A tyrosine on one helix of the DUF6508 domain-containing protein from Pseudomonas akapageensis marks the middle of the site explored here, with arginines and hydrophobic side chains around it. The binder is a 122-residue nanobody. Every structure and every effect on binding described below is computed rather than measured.

Target sequence: MEKLPPLSDQALGYVLQFAPSAALLKQLGEDSPQWEEAMMVFQRVLYATRFMAPFDWMKAFSGSKRAEMEDASLLDTADIEQVRRLLIAHVRADRFCPGHLSSIIRDGYLDRALDRLRVLSVAP

Starting nanobody: QVQLQESGGGLVQAGGSLRLSCAASGTDKIIDFMGWYRQAPGKERELVAGILKGGTTLYADSVKGRFTISRDNAKNTVYLQMNSLKPEDTAVYYCAVLVEDEDSPDYLKEYWGQGTQVTVSS

Residues are numbered sequentially along each chain, not by an antibody scheme. At the start, the nanobody's CDR3 loop lies against the target's Tyr47, Arg92 and Arg95, CDR1 meets Arg44 and Ala48, and CDR2 covers Tyr14, Phe18 and Val41. All substitutions are in the nanobody, and each mutant is built from and compared with the working design, the best so far.

Problem: What do L98F and P105D do in CDR3?

Solution: The mutant ranks higher and becomes the working design. Pro105 had no steady contact, whereas Asp105 forms a salt bridge with the target's Arg92, hydrogen-bonds to Trp57 and rests against Phe96. Phe98 keeps the leucine's contact with target Tyr47 and adds Ala48. An acid suits this arginine-rich patch, though the two substitutions are not separated.

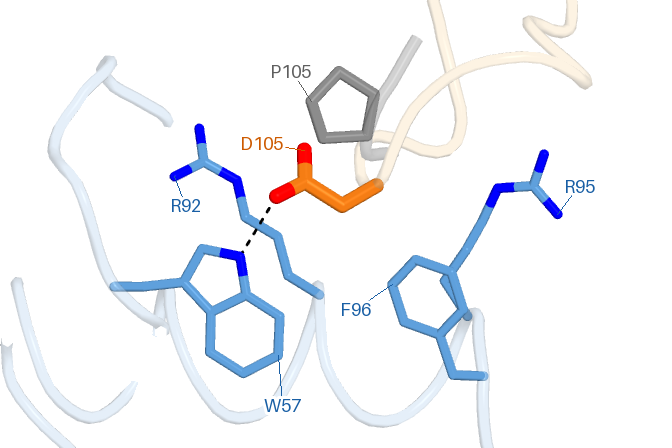
P105D near target Trp57, Arg92, Arg95 and Phe96, with the old binder laid onto the new pose, the old side chain gray, the new orange and the target blue. Here and below, any dashes link polar atoms that lie close in one sampled model; the discussion ignores those that don't recur across predictions.

Problem: How does D32E in CDR1 fare alongside T56F in CDR2?

Solution: It scores far below the working design. Glu32 preserves the salt bridge to target Arg44. Phe56 gives up the threonine's hydrogen bond to target Glu37 and reaches Phe18, while the nanobody's Tyr107 loses its hold on target Asp94. These losses may contribute, but hardly explain so large a drop.

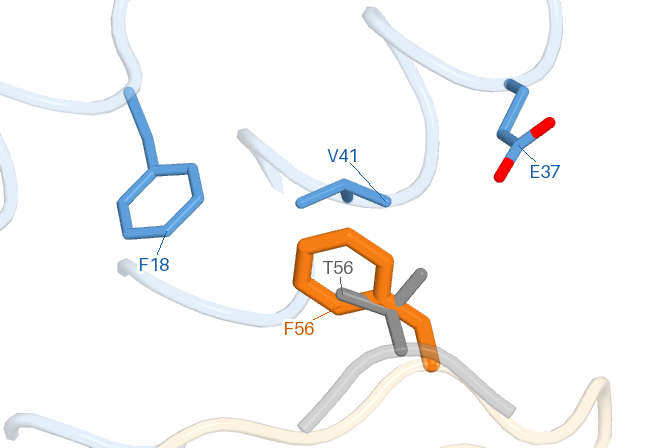
T56F beside target Phe18, Glu37 and Val41.

Problem: What follows from F98L, L108F and E110Q in CDR3?

Solution: The modelled interface improves, and all three are carried forward. The restored Leu98 touches target Arg44 as well as Tyr47 and Ala48. Phe108 meets Arg44 and Tyr47 as the leucine did, with a broader face. Gln110 gives up a salt bridge to target Arg50, so better packing may outweigh that charge pair.

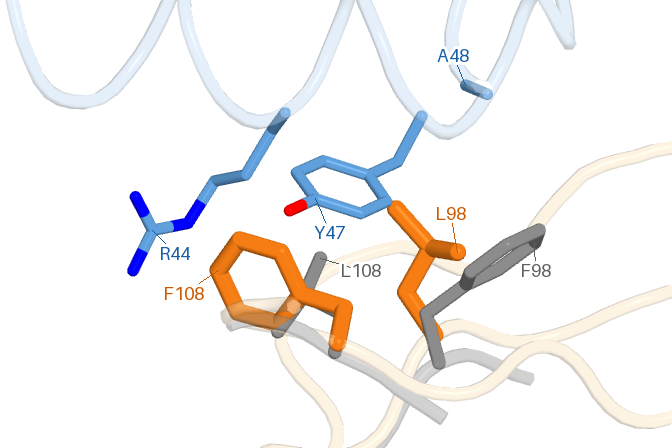
F98L and L108F with target Arg44, Tyr47 and Ala48.

Problem: What happens with three neighboring substitutions, D105E, D106Y and Y107W?

Solution: The mutant ranks far lower. Glu105 loses target Trp57 and Phe96 and only grazes Arg92. Tyr106 finds Ala53 and Pro54 but cannot keep the aspartate's salt bridge to Arg92. Trp107 lies against Arg95 and Phe96 without the tyrosine's hydrogen bonds to Tyr47, Asp94 and Arg95. Extra bulk seems a poor exchange for this polar network.

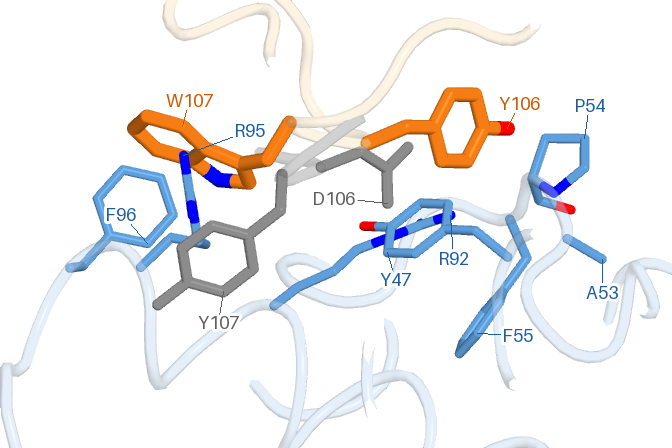
D106Y and Y107W among target Tyr47, Ala53, Pro54, Arg92, Arg95 and Phe96.

Problem: Does acid length matter in D32E and E102D?

Solution: The ranking is about level, and the working design stays. Either acid at position 32 pairs with target Arg44, and either at CDR3 position 102 only brushes Arg95. Both keep their charge and their role, which fits the result.

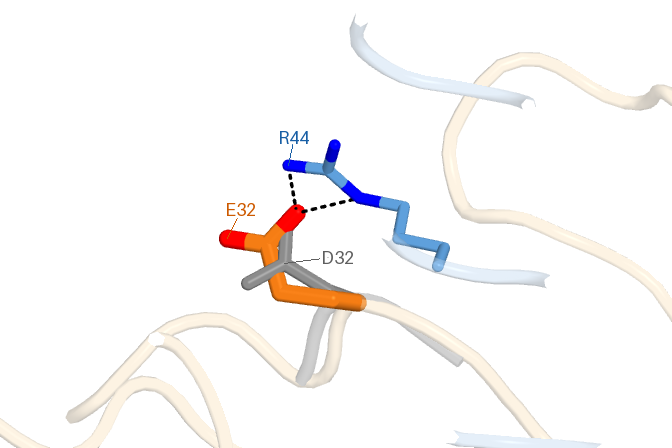
D32E next to target Arg44.

Problem: What is the effect of F33I in CDR1 with Y59M in CDR2?

Solution: The modelled interface deteriorates. Ile33 keeps the phenylalanine's contact with target Ala48 and adds Arg44, and Met59 gains a backbone hydrogen bond to Tyr14. However, the nanobody's Tyr37 no longer packs against Ala48, and its Leu98 leaves Arg44. The ring at 33 may help support the surrounding packing.

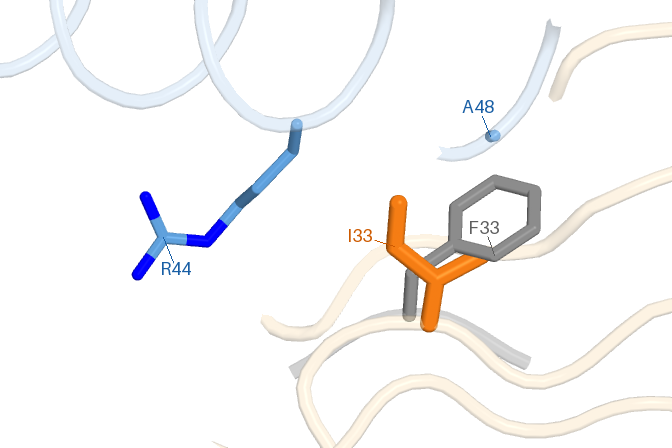
F33I with target Arg44 and Ala48.

Problem: How do D32E and T56F fare on the current working design?

Solution: This time the pair scores above it and is adopted. Glu32 maintains the bridge to target Arg44. Thr56 was scarcely touching Glu37 and Val41, while Phe56 settles against Phe18 and Val41, a natural place for a ring. The nanobody's framework Glu44 also gains target Ser8. Unlike before, threonine has no hydrogen bond to forfeit and Tyr107 keeps its contacts, which may explain the reversal.

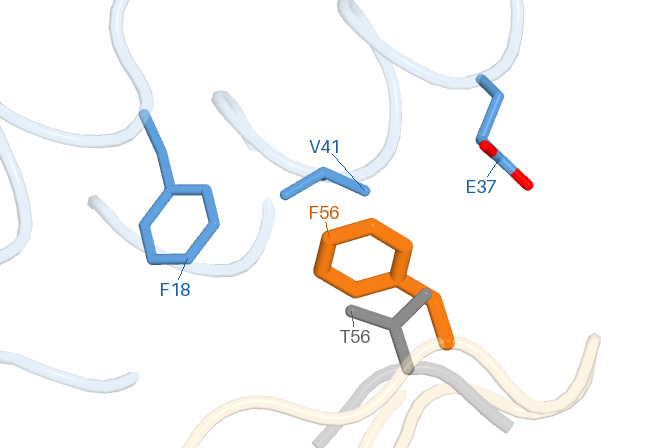
T56F near target Phe18, Glu37 and Val41.

Problem: What do D101N and D105E change in CDR3?

Solution: The mutant scores about the same and is not kept. Position 101 bonds to target Arg95 through its backbone, which asparagine does equally well. Glu105 retains the aspartate's contacts with Trp57, Arg92 and Phe96, and makes a salt bridge to Arg92. This suggests that D105E alone did not cause the earlier fall with D106Y and Y107W.

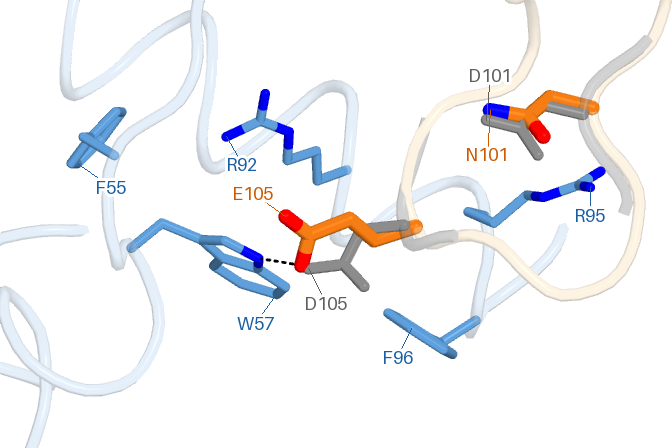
D105E and D101N near target Trp57, Arg92, Arg95 and Phe96.

Problem: Where does F56I with Q110E rank?

Solution: It ranks lower. Ile56 still touches target Phe18 and Val41, and Glu110 restores the salt bridge to Arg50. Yet the nanobody's framework residues Glu44 and Glu46 lose target Ser8 and Gln10. A smaller side chain at 56 may seat the binder differently, and the recovered bridge does not rescue the mutant.

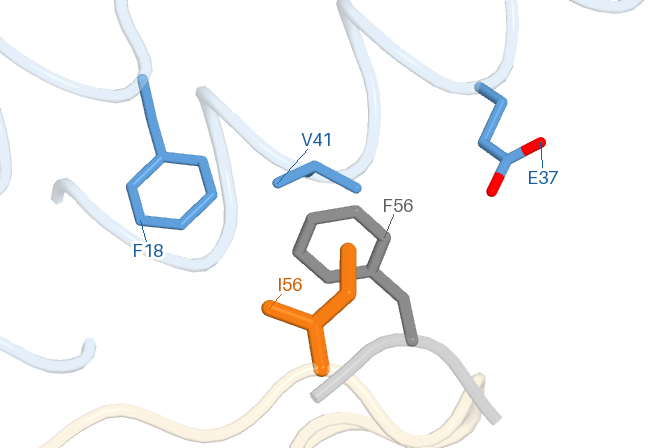
F56I beside target Phe18, Glu37 and Val41.

Problem: And F56T with S104G and Q110E?

Solution: This mutant falls below the working design. Thr56 only skims the Phe18 and Val41 surface that phenylalanine covered on the target. Gly104 keeps the serine's backbone hydrogen bond to Arg95, and Glu110 again pairs with Arg50. Lost packing at 56 is a plausible cause, though it is not isolated.

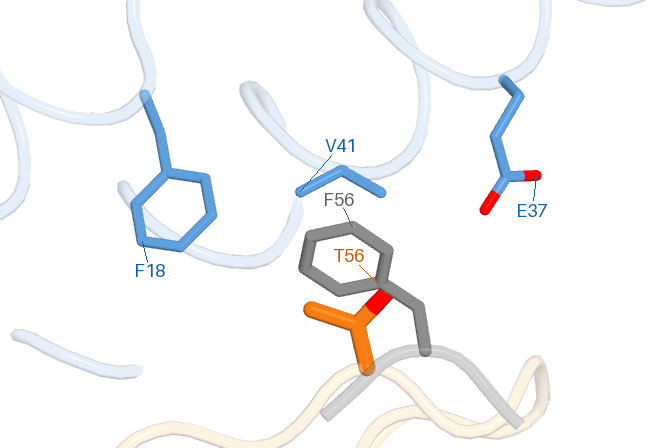
F56T with target Phe18, Glu37 and Val41.

Problem: What comes of combining F33I and Y107D?

Solution: The modelled interface deteriorates sharply. Asp107 gains a salt bridge to target Arg95 and stays with Tyr47, but loses the tyrosine's hydrogen bonds to Asp94 and Arg95. Ile33 shifts from Ala48 to Arg44. A complementary charge apparently cannot replace a ring that both packs and hydrogen-bonds, although F33I may share the cost.

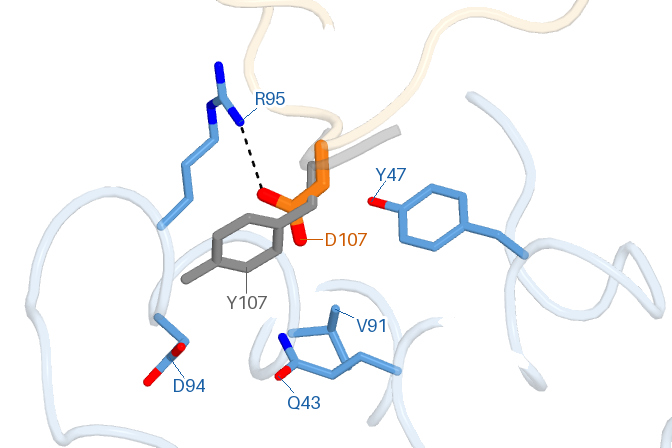
Y107D among target Gln43, Tyr47, Val91, Asp94 and Arg95.

Problem: How does the nanobody respond to L58F in CDR2 and Y107G?

Solution: It ranks lower. Phe58 adds target Val45 to the leucine's contacts with Tyr14 and Phe18. Gly107, with no side chain, loses Tyr47 and Asp94 and keeps only a faint touch on Arg95. Removing the tyrosine is the likelier cause, and glycine may also loosen the loop.

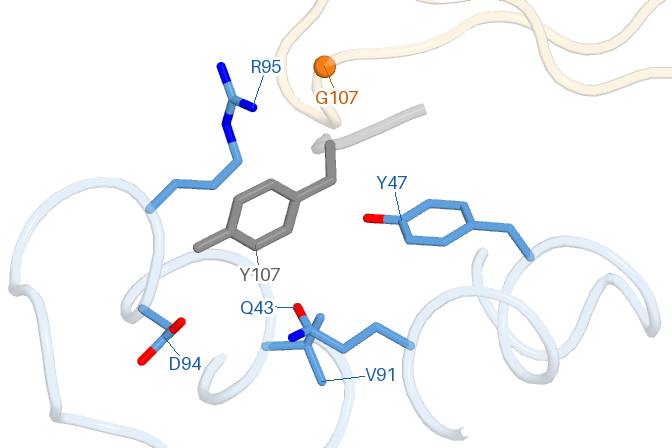
Y107G near target Gln43, Tyr47, Val91, Asp94 and Arg95.

Problem: What is the result of F56M with L98H?

Solution: The mutant scores below the working design. Met56 reaches the same target residues as phenylalanine, Phe18 and Val41. His98 keeps Tyr47 but loses the leucine's contacts with Arg44 and Ala48. A polar ring probably fits this spot less well, and flexible methionine may add to the loss.

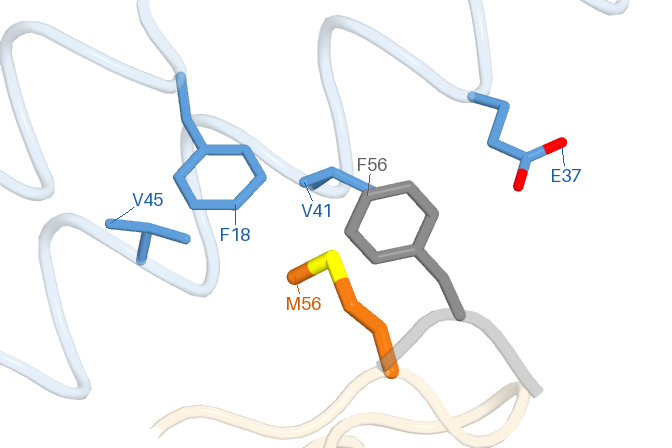
F56M beside target Phe18, Glu37, Val41 and Val45.

Problem: What do F56Y, Y59H and E102D do together?

Solution: The ranking hardly moves, so the working design stands. Tyr56 lies against target Phe18 and Val41 as phenylalanine does, suggesting room for its hydroxyl. Positions 59 and 102 remain marginal, just brushing Tyr14 and Arg95 respectively.

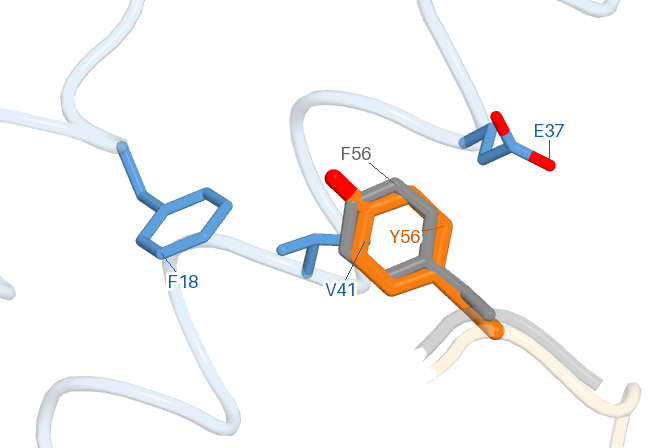
F56Y with target Phe18, Glu37 and Val41.

Problem: How do D106T and Y107W affect the interface?

Solution: The modelled interface deteriorates. Thr106 still touches target Arg92 but loses both the salt bridge to it and the hydrogen bond to Tyr47. Trp107 lies against Tyr47 and Arg95 yet lets go of Asp94, and the nanobody's Asp105 loses packing with Trp57 and Arg92. An aromatic ring alone seems insufficient to hold this network together.

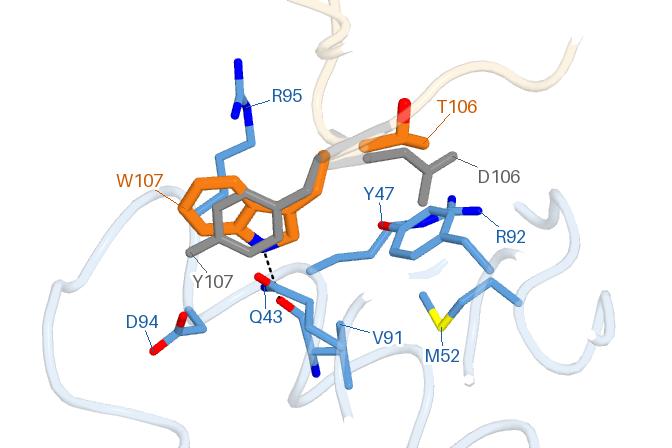
Y107W and D106T among target Tyr47, Arg92, Asp94 and Arg95.

Problem: What happens with F56R and Y59F in CDR2?

Solution: The pair ranks lower. Arg56 keeps target Phe18 but loses Val41, and forms no salt bridge with nearby Glu37. Phe59 gains a backbone hydrogen bond to Tyr14, while the nanobody's Leu47 loses one. A charged side chain probably suits this hydrophobic patch poorly.

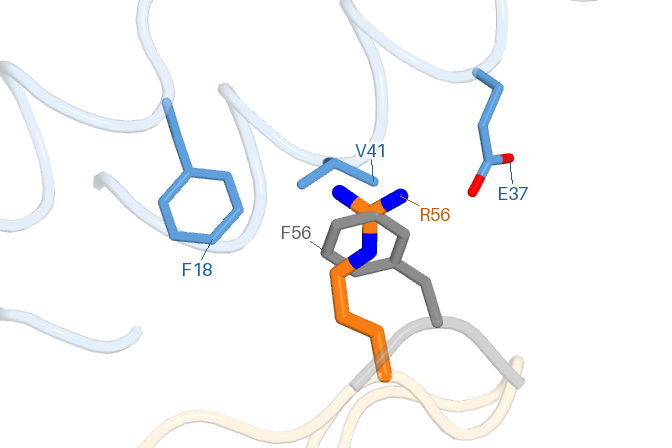
F56R near target Phe18, Glu37 and Val41.

Problem: How does F56I fare when paired with D106E?

Solution: It scores below the working design. Glu106 preserves the aspartate's bonds to target Tyr47 and Arg92 and adds a backbone hydrogen bond to Arg95. Ile56 keeps Phe18 and Val41, but the framework again loses target Ser8 and Gln10 contacts. The contacts at the substituted positions do not explain the decline.

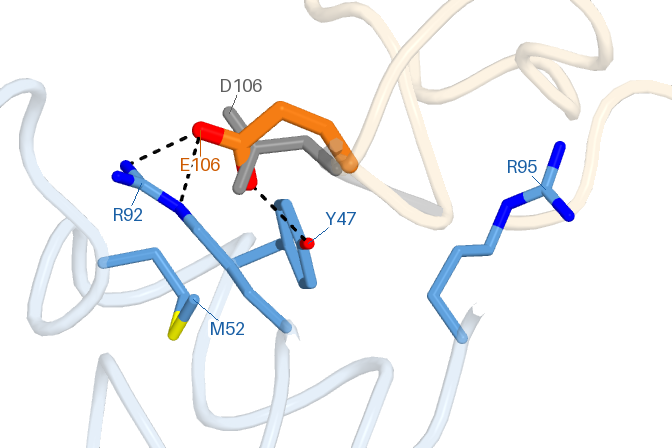
D106E with target Tyr47, Met52, Arg92 and Arg95.

Problem: What about F56I with E102D and D105P?

Solution: The mutant ranks lower. Pro105 touches target Arg92 and Phe96 but loses Trp57, to which its side chain cannot hydrogen-bond. Asp102 stays peripheral, and Ile56 keeps Phe18 and Val41. The lost bond may matter, but every mutant carrying F56I has declined, so the causes remain entangled.

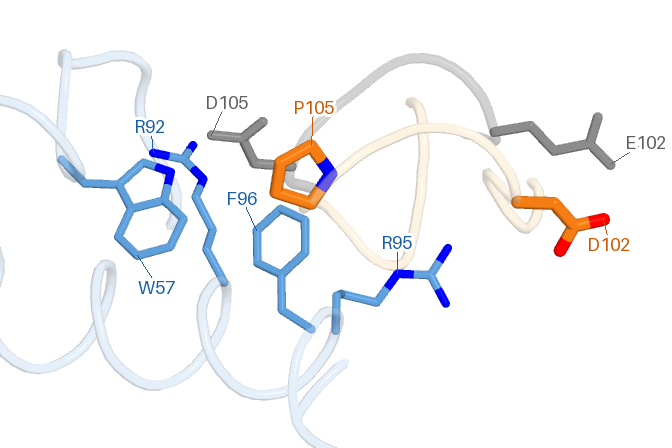
D105P and E102D near target Trp57, Arg92, Arg95 and Phe96.

The best design overall carries D32E, T56F, P105D, L108F and E110Q, with position 98 back at leucine. It ranks far above the starting nanobody, and its interface is predicted with confidence.

Final nanobody: QVQLQESGGGLVQAGGSLRLSCAASGTDKIIEFMGWYRQAPGKERELVAGILKGGFTLYADSVKGRFTISRDNAKNTVYLQMNSLKPEDTAVYYCAVLVEDEDSDDYFKQYWGQGTQVTVSS

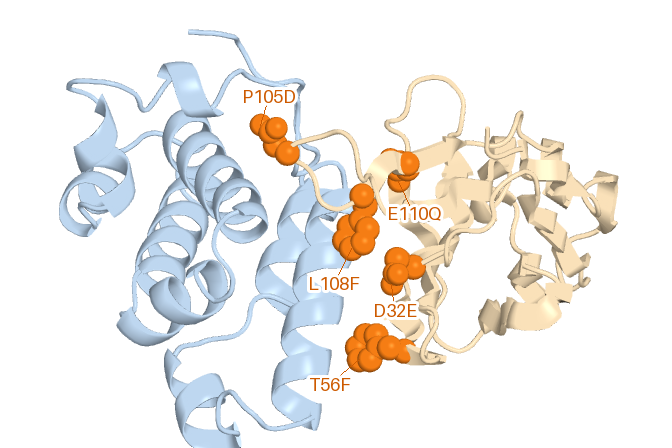
The final complex, with the target pale blue, the binder pale orange and side chains that differ from the start as orange spheres.

Against this target, the predictions favor a CDR3 that combines acids with close packing. Nanobody position 105 suits aspartate or glutamate, facing target Trp57 and Arg92. Asp106 links target Tyr47 and Arg92, and Tyr107 both packs and hydrogen-bonds around Tyr47, Asp94 and Arg95. The nanobody's Leu98, Phe108 and Phe33 cover the helix bearing Arg44, Tyr47 and Ala48, with either acid at 32 pairing with Arg44.

In CDR2, the models prefer phenylalanine or tyrosine at 56 against target Phe18 and Val41, though phenylalanine is favored only once the CDR3 substitutions at 98, 108 and 110 are in place. Positions 101 and 102 appear to tolerate conservative changes, and a salt bridge from 110 to target Arg50 seems dispensable.

The predictions argue against replacing Tyr107, removing the charge at 106, putting histidine at 98 or isoleucine at 33, or giving up the ring at 56. Because substitutions always come in groups here, each of these preferences is an inference.